The site on KaiB, a bacterial circadian clock protein, posed a problem of mixed chemistry. Much of it was loop, rich in greasy side chains yet offering backbone groups for hydrogen bonding, with a few polar residues and a glutamate alongside. A nanobody had to cover the nonpolar surface without leaving those polar groups unpaired.

Target sequence: MNHDFVRLRLYVAGDSPNSQQARKNLQAFCEKHLVGCHVLEIVDVLLSLEQALEDGILMTPALVILSASPLRTVIGTLSDPQVVLNALQLAGIER

Starting nanobody: QVQLQESGGGSVQAGGSLRLSCVASGSISNILNTDWYRQAPGKQRELVAGININGIIKYGDFVKGRFTISRDNAKNTVYLQMDSLKPEDTAVYYCAAVQLLPGDRLNYYWGHGTQVTVSS

This is the structural model for those sequences.
């Protein structure tokens, strides 16, 4: 398989409206653009401050592209899928 | 702004107990999590215990039942009861918190630290 396998982490803050919207948008994005080639982890800052500190998370919701080096972060609700596609392209990840 | 102040550190012989306090003051609404970390000279900082806004508690693996985190919301204070102390527990203990601000921003706060010294 020549498509890159993508590891993603979405930081959320409980059930805040923007966190809920980002979950929805990211799941839809993955279903449309990354079928069969992604792992998505949702991390709630309420449950895991340690991970948020390690990744330097200053806003939620925040998408971290773990497959990128250096790590790339997209802030916000991810309502425009082109923003996420651009971040993947900048990380050298083909989709 | 949030200020965190630790207290309760000191010197104790192995097997002894100490109780640390972390008092939060200032604009303290929406503190999502309050943690205790420790750092010994030449070592990386490590999680000791944490308690989140919903009361969910987490401990570092080395704790093994010796420490207990608790919270008194009326006093805006988080406690760390440390029992069965070992020389390996010697470190500066820091209180840390994360706050959710308007605009979905996170602010992180650290106390100044309190020294715990355990002699054999």
């Amino acid at each position: 398989m020549n498509h890159d396998f993508v590891r993603l982490r979405l930081y959320v803050a409980g059930d805040s409206p923007n966190s809920q919207q980002a979950r929805k948008n990211l799941q839809a994005f993955c279903e449309k653009h990354l079928v069969g080639c992604h792992v998505l982890e949702i991390v709630d800052v309420l449950l895991s401050l340690e991970q948020a500190l390690e990744d330097g998370i200053l806003m939620t919701p925040a998408l971290v592209i773990l497959s990128a080096s250096p790590l790339r972060t997209v802030i916000g609700t991810l309502s425009d899928p082109q923003v996420v596609l651009n971040a993947l392209q900048l990380a050298g990840i083909e989709r | 702004q949030v200020q965190l102040q630790e207290s309760g550190g000191g010197s104790v012989q192995a097997g002894g107990s100490l109780r640390l306090s972390c008092v939060a003051s200032g604009s303290i609404s929406n503190i999502l999590n309050t943690d205790w970390y420790r750092q010994a000279p030449g070592k990386q900082r490590e999680l000791v215990a944490g308690i989140n806004i919903n009361g969910i508690i987490k401990y570092g693996d080395f704790v093994k039942g010796r420490f207990t985190i608790s919270r008194d919301n009326a006093k805006n204070t988080v406690y760390l009861q440390m029992d069965s102390l070992k020389p390996e527990d010697t470190a500066v203990y820091y209180c840390a918190a994360v706050q959710l601000l308007p605009g979905d921003r996170l602010n992180y706060y650290w106390g100044h630290g309190t020294q715990v010294t355990v002699s054999s």

Numbering runs sequentially along each chain, without an antibody scheme. All structures and binding effects here were computed, so however plausible, they remain unmeasured predictions.

## Step 1: CDR2 and CDR3

In I53T+D104N+R105N, binder Ile53 had grazed target Leu46, Asp104 had hydrogen-bonded to target Asn18 and the Thr60 backbone, and Arg105 had rested against target Met59. As I see it, this was a predicted loss for binding, and the starting design stayed. The variant could not be placed reliably, so contacts offered no explanation.

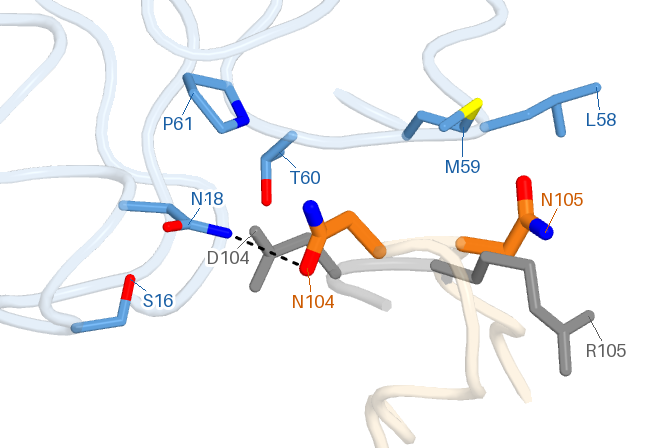
D104N and R105N near target Asn18, Met59 and Thr60, with old side chains gray, new ones orange and target residues blue. Dashes in these pictures mark polar contacts in a single prediction; the text goes by what most predictions agree on, which may be fewer bonds.

## Step 2: Two asparagines

N33V+N52D replaced binder Asn33, which lay against target Leu49, and Asn52, which touched target Leu46 and hydrogen-bonded to its backbone. Computed against the running best, the outcome was strongly positive for binding, and both changes were kept. Val33 and Asp52 both contacted target Leu46. Binder Lys58 now bonded to that backbone, while binder Tyr37 and Arg45 gained a hydrogen bond and a salt bridge, respectively, with target Glu50. Valine plausibly suited the leucine-rich loop, though neither change was isolated.

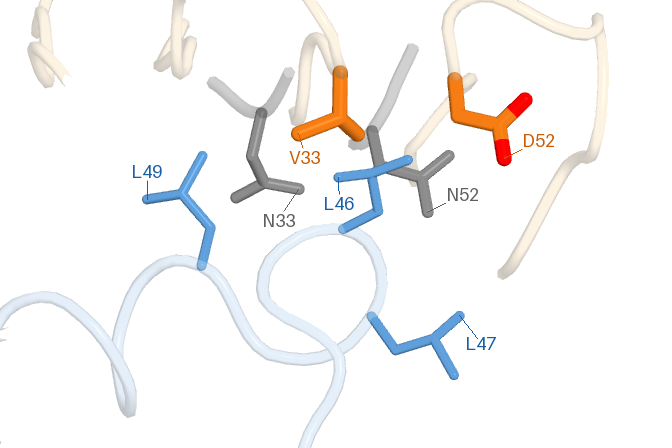
N33V and N52D beside target Leu46, Leu47 and Leu49.

## Step 3: CDR1 and CDR2

Before V33I+D52N+N54D, binder Val33 and Asp52 had touched target Leu46, and Asn54 had brushed target Asp15. In our computational screen, the trio was predicted to weaken binding and was dropped. Ile33 shifted to target Leu49, and Asn52 regained its bond to the Leu46 backbone. Binder Tyr37 lost its bond to target Glu50, suggesting a less favorable seating.

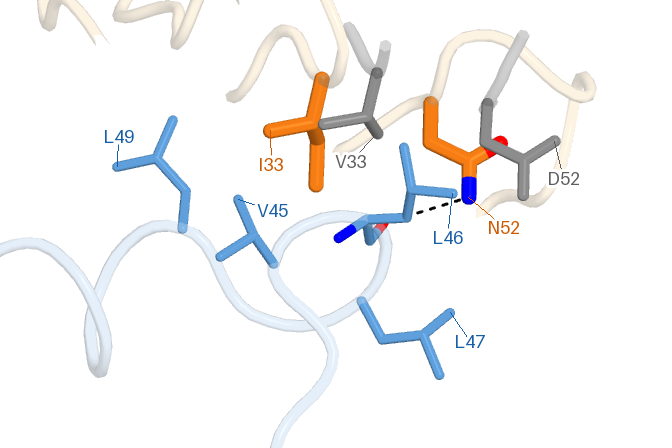
V33I and D52N beside target Leu46 and Leu49.

## Step 4: Positions 52 and 98

D52R+V98L enlarged binder Asp52, next to target Leu46, and Val98, which sat against target Val45 and Leu49. The variant's predicted binding fell far below the running best, and it was discarded. No dependable complex emerged, so crowding was only a guess.

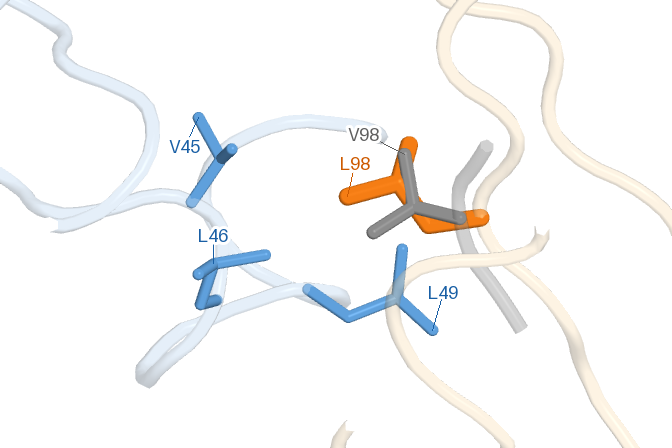
V98L near target Val45, Leu46 and Leu49.

## Step 5: Positions 52 and 108

D52T+Y108L again altered the binder's contact with target Leu46. It also replaced Tyr108, which had covered target Leu49, Ala52 and Leu53 and hydrogen-bonded to the Ile57 backbone. The short version: likely much worse binding, and neither change was kept. The binding geometry was unresolved, though leucine could supply neither tyrosine's broad ring nor its hydroxyl.

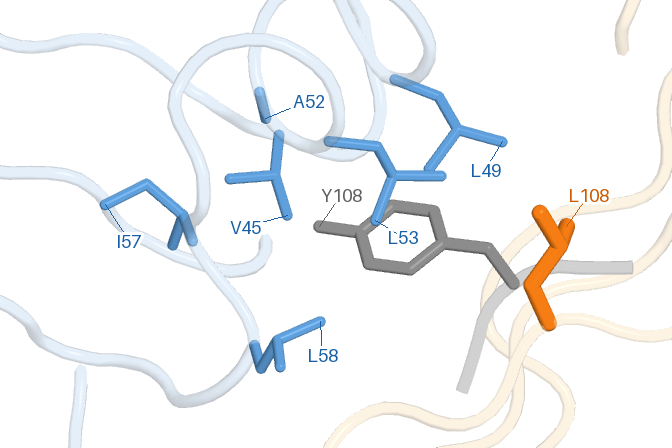
Y108L near target Leu49, Ala52, Leu53 and Ile57.

## Step 6: Two leucines

L32G+L101G removed the side chains of binder Leu32, which leaned on target Leu46, and Leu101, which had no lasting contact. To my eye, this was a predicted gain for binding, and it became the running best. Gly32 only skimmed the target, but binder Val33 gained a backbone-to-backbone hydrogen bond with target Leu46 and contacts with Leu47 and Ser48. Less bulk may have let CDR1 settle closer, outweighing the loss of binder Tyr37's and Arg45's links to target Glu50.

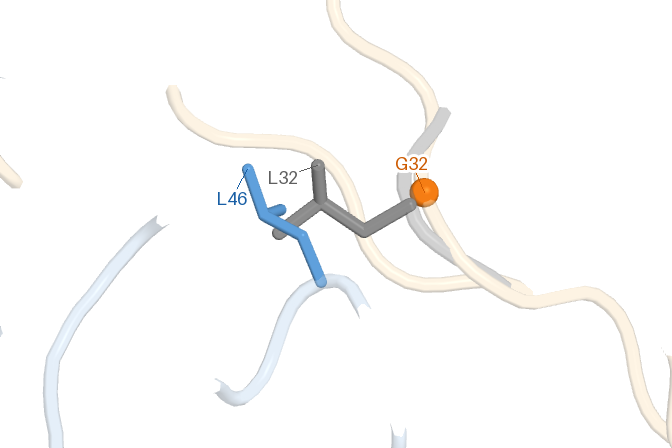
L32G beside target Leu46, with the old binder laid onto the new pose.

## Step 7: Along CDR3

In D104N+R105Y+L106F, binder Asp104 had bonded to target Asn18 and Thr60, and Arg105 had grazed target Leu58 and Met59. Binder Leu106 had nestled among target Val45, Ile57, Leu58 and Thr60, pairing backbones with Leu58. The computed outcome was strongly negative for binding, so the running best stood. With no trustworthy placement, the cause stayed open; phenylalanine may have been too large.

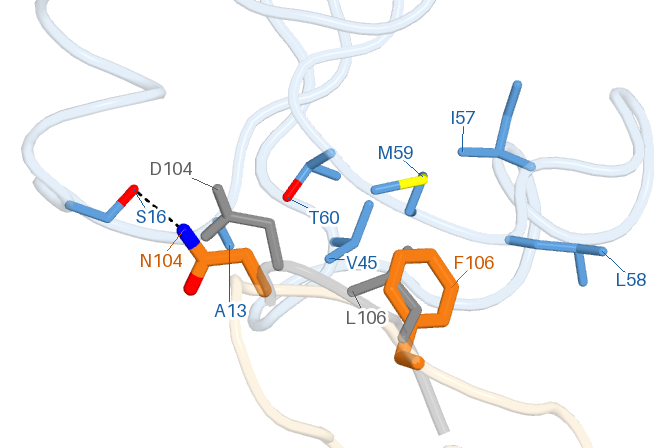
L106F and D104N near target Val45, Ile57, Leu58 and Thr60.

## Step 8: Two charged residues

K58S+D104E changed binder Lys58, hydrogen-bonded to target Ser48, and Asp104, bonded to target Asn18 and Thr60. Our screen predicted essentially unchanged binding, and the pair was not adopted. Ser58 lost contact, while the longer Glu104 kept the Thr60 backbone bond and reached target Ser16 and Ser19. The effects may have cancelled, or both been small.

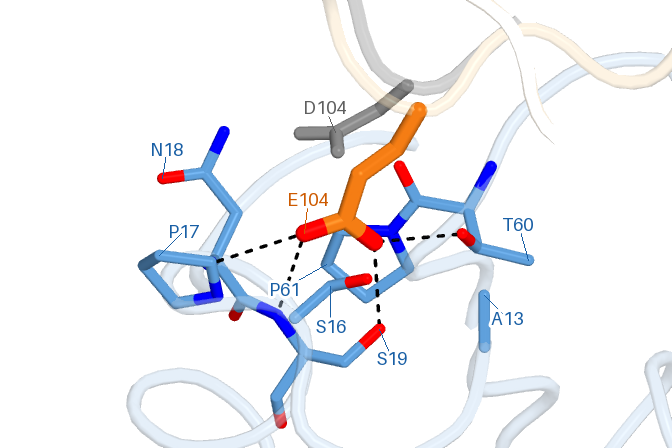
D104E among target Ser16, Asn18, Ser19 and Thr60.

## Step 9: Positions 52, 53 and 108

D52R+I53R+Y108F replaced binder Asp52 and Ile53, both against target Leu47, and Tyr108, which touched target Leu53 and bonded to the Ile57 backbone. The variant's modelled binding badly underperformed the running best, and it was set aside. Arg52 bonded to the target's Leu47 backbone and Phe108 made nonpolar contacts, but the Ile57 bond vanished, as did binder Val33's backbone bond. Two arginines may have dislodged the neighboring CDR1.

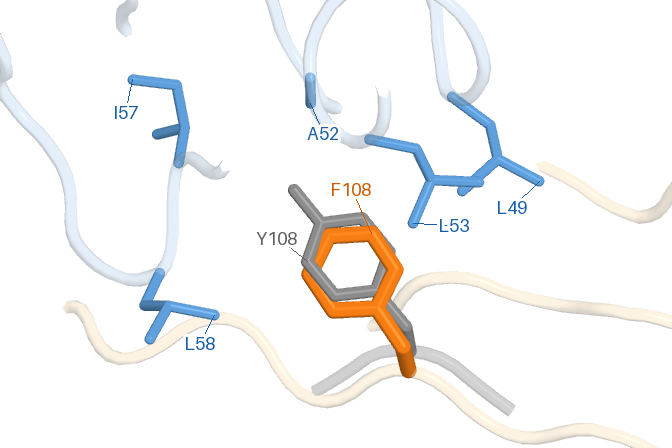
Y108F beside target Leu49, Leu53 and Ile57.

## Step 10: Positions 33, 97 and 98

Before V33M+A97Y+V98G, binder Val33 had spanned target Leu46 through Leu49, Ala97 had brushed Leu49, and Val98 had met Val45, Leu46 and Leu49. In short, binding was likely much worse, and nothing was carried forward. Met33 lacked valine's backbone bond, while Tyr97 and Gly98 scarcely reached target Leu49. New hydrogen bonds elsewhere apparently could not compensate for the poorer fit.

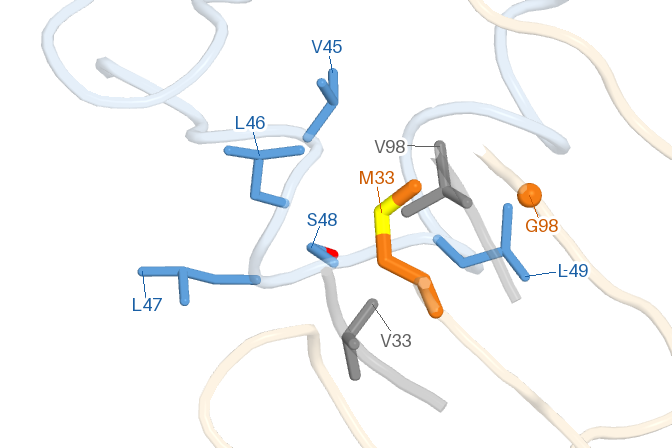
V33M and V98G along target Val45 through Leu49.

## Step 11: Positions 33, 98 and 100

V33I+V98A+L100Y changed the same two binder valines on the target's leucine-rich loop, plus Leu100, which touched target Ala13. I read this as a large predicted loss for binding, and the running best remained. Ile33 preserved valine's contacts and Tyr100 still met target Ala13, but Ala98 only grazed target Leu49. A gap at binder position 98 seemed the likeliest cause.

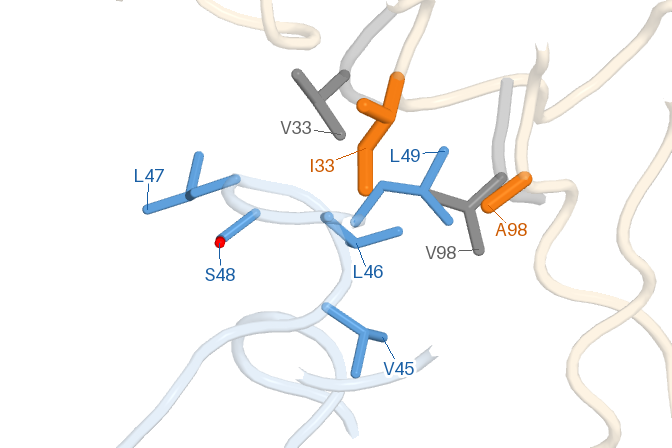
V33I and V98A along target Val45 through Leu49.

## Step 12: Positions 105 and 106

R105F+L106P replaced binder Arg105, lightly touching target Leu58 and Met59, and Leu106, with its nonpolar contacts and backbone bond to target Leu58. The computed outcome was sharply negative for binding, and the pair was rejected. Both new residues touched target Met59, but Pro106 lost target Val45, Ile57 and Thr60. Proline has no backbone NH to donate, which probably explained why the Leu58 bond also disappeared.

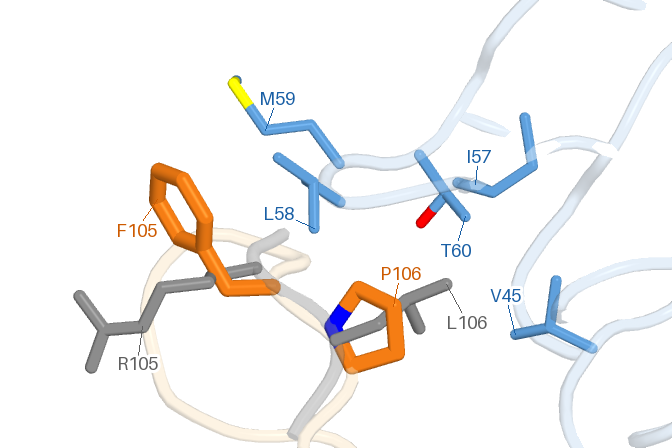
L106P and R105F near target Ile57, Leu58, Met59 and Thr60.

## Step 13: All three loops

In G32I+K58Y+R105K, binder Gly32 had skimmed target Leu46, Lys58 had bonded to target Ser48, and Arg105 had brushed target Leu58 and Met59. The screen predicted greatly weakened binding, so the variant was dropped. Its position on the target was too uncertain to interpret, although renewed bulk at binder position 32 was one suspect.

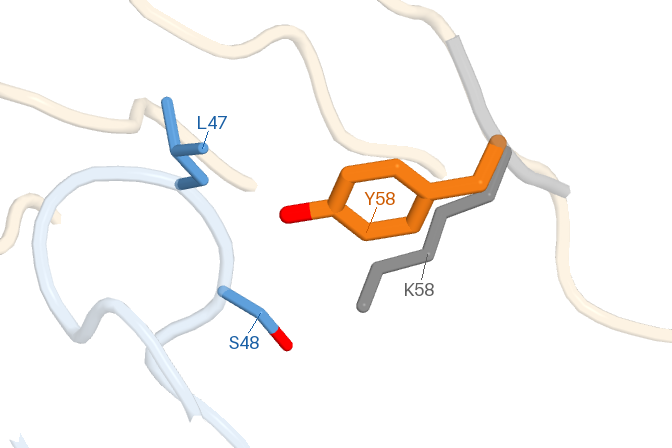
K58Y near target Leu47 and Ser48, with the variant laid onto the earlier design's pose.

## Step 14: Positions 35 and 53

D35S+I53L changed binder Asp35, against target Leu49, and Ile53, against target Leu47. The variant's predicted binding trailed the running best by a wide margin, and it went no further. Neither new residue held a contact, and binder Lys58 lost its bond to target Ser48. CDR2 may have shifted, but the contacts did not fully explain so large a drop.

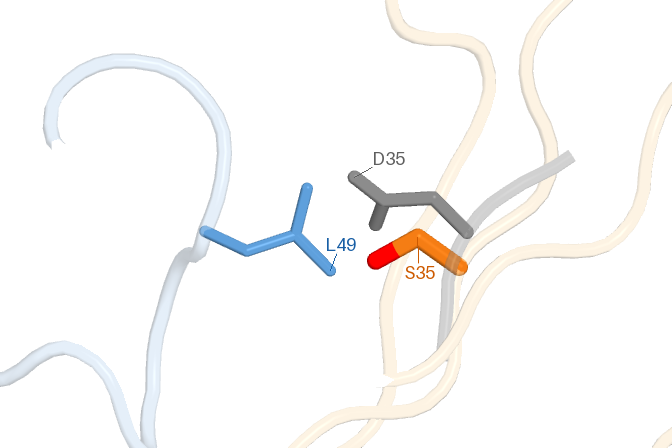
D35S beside target Leu49.

## Step 15: Positions 33, 52 and 102

Before V33A+D52R+P102D, binder Val33 had gripped target Leu46 through Leu49, Asp52 had touched target Leu47, and Pro102 had made no consistent contact. The short version was likely far worse binding, leaving the running best in place. Arg52 formed a salt bridge with target Asp44, but Ala33 touched only target Leu46 and lacked the backbone bond. The new charge pair evidently did not offset the losses.

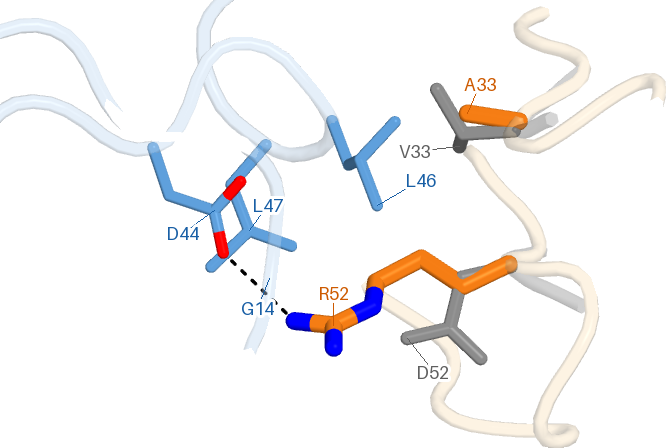
V33A and D52R near target Asp44, Leu46 and Leu47, with the old binder laid onto the new pose.

## Step 16: Positions 53, 58 and 103

I53P+K58R+G103F replaced binder Ile53, against target Leu47; Lys58, bonded to target Ser48; and Gly103, grazing target Met59. As I see it, this was a predicted gain for binding, and all three changes were kept. Pro53 and Phe103 made only slight contact, whereas Arg58 retained the Ser48 bond and added a salt bridge with target Glu50. Arginine's ability to engage two partners was the most visible explanation, though it was never tested alone.

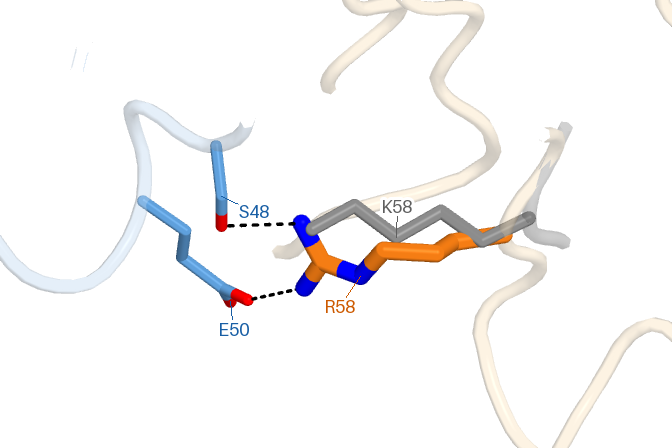
K58R beside target Ser48 and Glu50.

## Step 17: Two aspartates

D35V+D52M put nonpolar side chains in place of binder Asp35 and Asp52, which touched target Leu49 and Leu47, respectively. Computed against the running best, the outcome was heavily negative for binding, and both aspartates stayed. The replacements still met those leucines, but binder Val33 lost target Ser48 and Leu49, and binder Leu47 lost target Glu50. Greasier side chains seemingly came at the expense of their neighbors' fit.

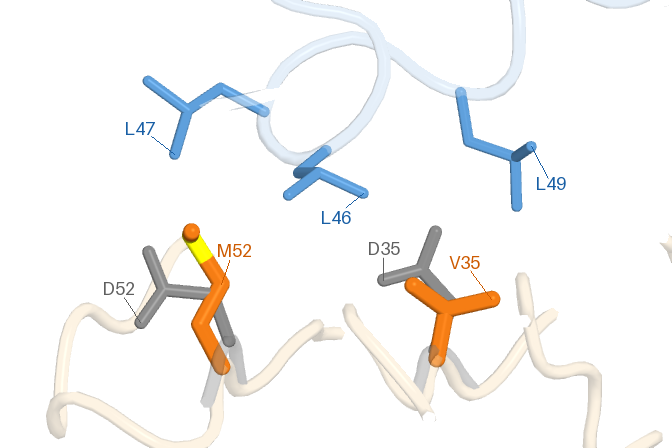
D52M and D35V near target Leu46, Leu47 and Leu49, with the old binder laid onto the new pose.

## Step 18: Positions 32, 35 and 97

In G32A+D35S+A97T, binder Gly32 had skimmed target Leu46, Asp35 had touched target Leu49, and Ala97 had brushed it. Our screen predicted about the same binding, and the changes were not adopted. Ala32 contacted target Leu46, while Ser35 and Thr97 only grazed Leu49. Serine's tolerance here cast suspicion on I53L in step 14, although the backgrounds differed.

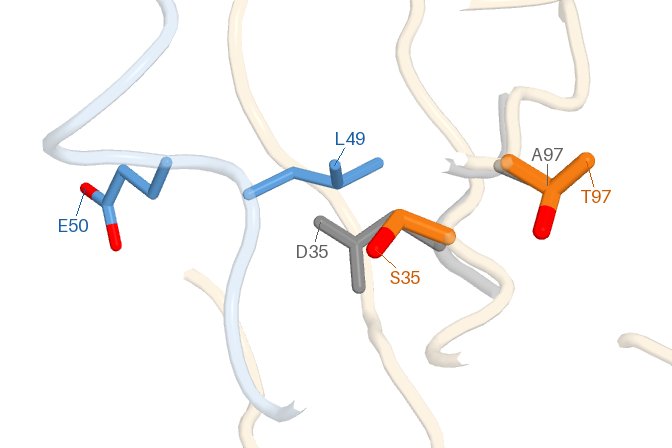
D35S and A97T near target Leu49 and Glu50.

## What the predictions favor

The best design came from step 16 and carried L32G+N33V+N52D+I53P+K58R+L101G+G103F. It was predicted to bind far better than the start, with a confidently modelled interface.

Final nanobody: QVQLQESGGGSVQAGGSLRLSCVASGSISNIGVTDWYRQAPGKQRELVAGIDPNGIIRYGDFVKGRFTISRDNAKNTVYLQMDSLKPEDTAVYYCAAVQLGPFDRLNYYWGHGTQVTVSS

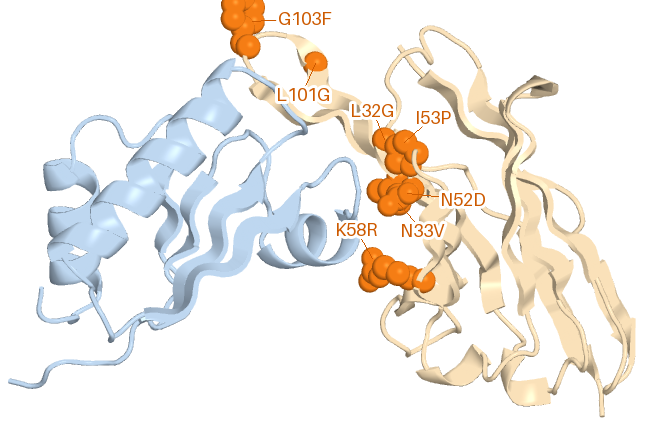
The final complex, with the target pale blue, the binder pale orange and side chains that differ from the start as orange spheres.

Because changes always came in groups, individual preferences remain inferences. On the target's Val45 to Leu49 loop, the predictions favored valines at binder positions 33 and 98, with Val33 close enough to pair backbones with target Leu46. Glycine or alanine suited neighboring position 32. Binder Asp52 sat against target Leu47, and Arg58 bridged target Ser48 and Glu50.

Around target Ile57 to Thr60, the models favored backbone hydrogen bonds supported by nonpolar contact. Binder Leu106 paired with target Leu58, and Tyr108 bonded to Ile57 while covering Leu53. An acidic residue at binder position 104 paired with target Thr60 and reached Asn18.

The predictions argued against bulk at binder position 32, resizing either valine, proline at 106 and losing the hydroxyl at 108. Every variant replacing binder Asp52 or Arg105 also fared worse, for reasons the contacts left unclear. Overall, a close fit to the target's loops appeared to matter more than added grease or an isolated salt bridge.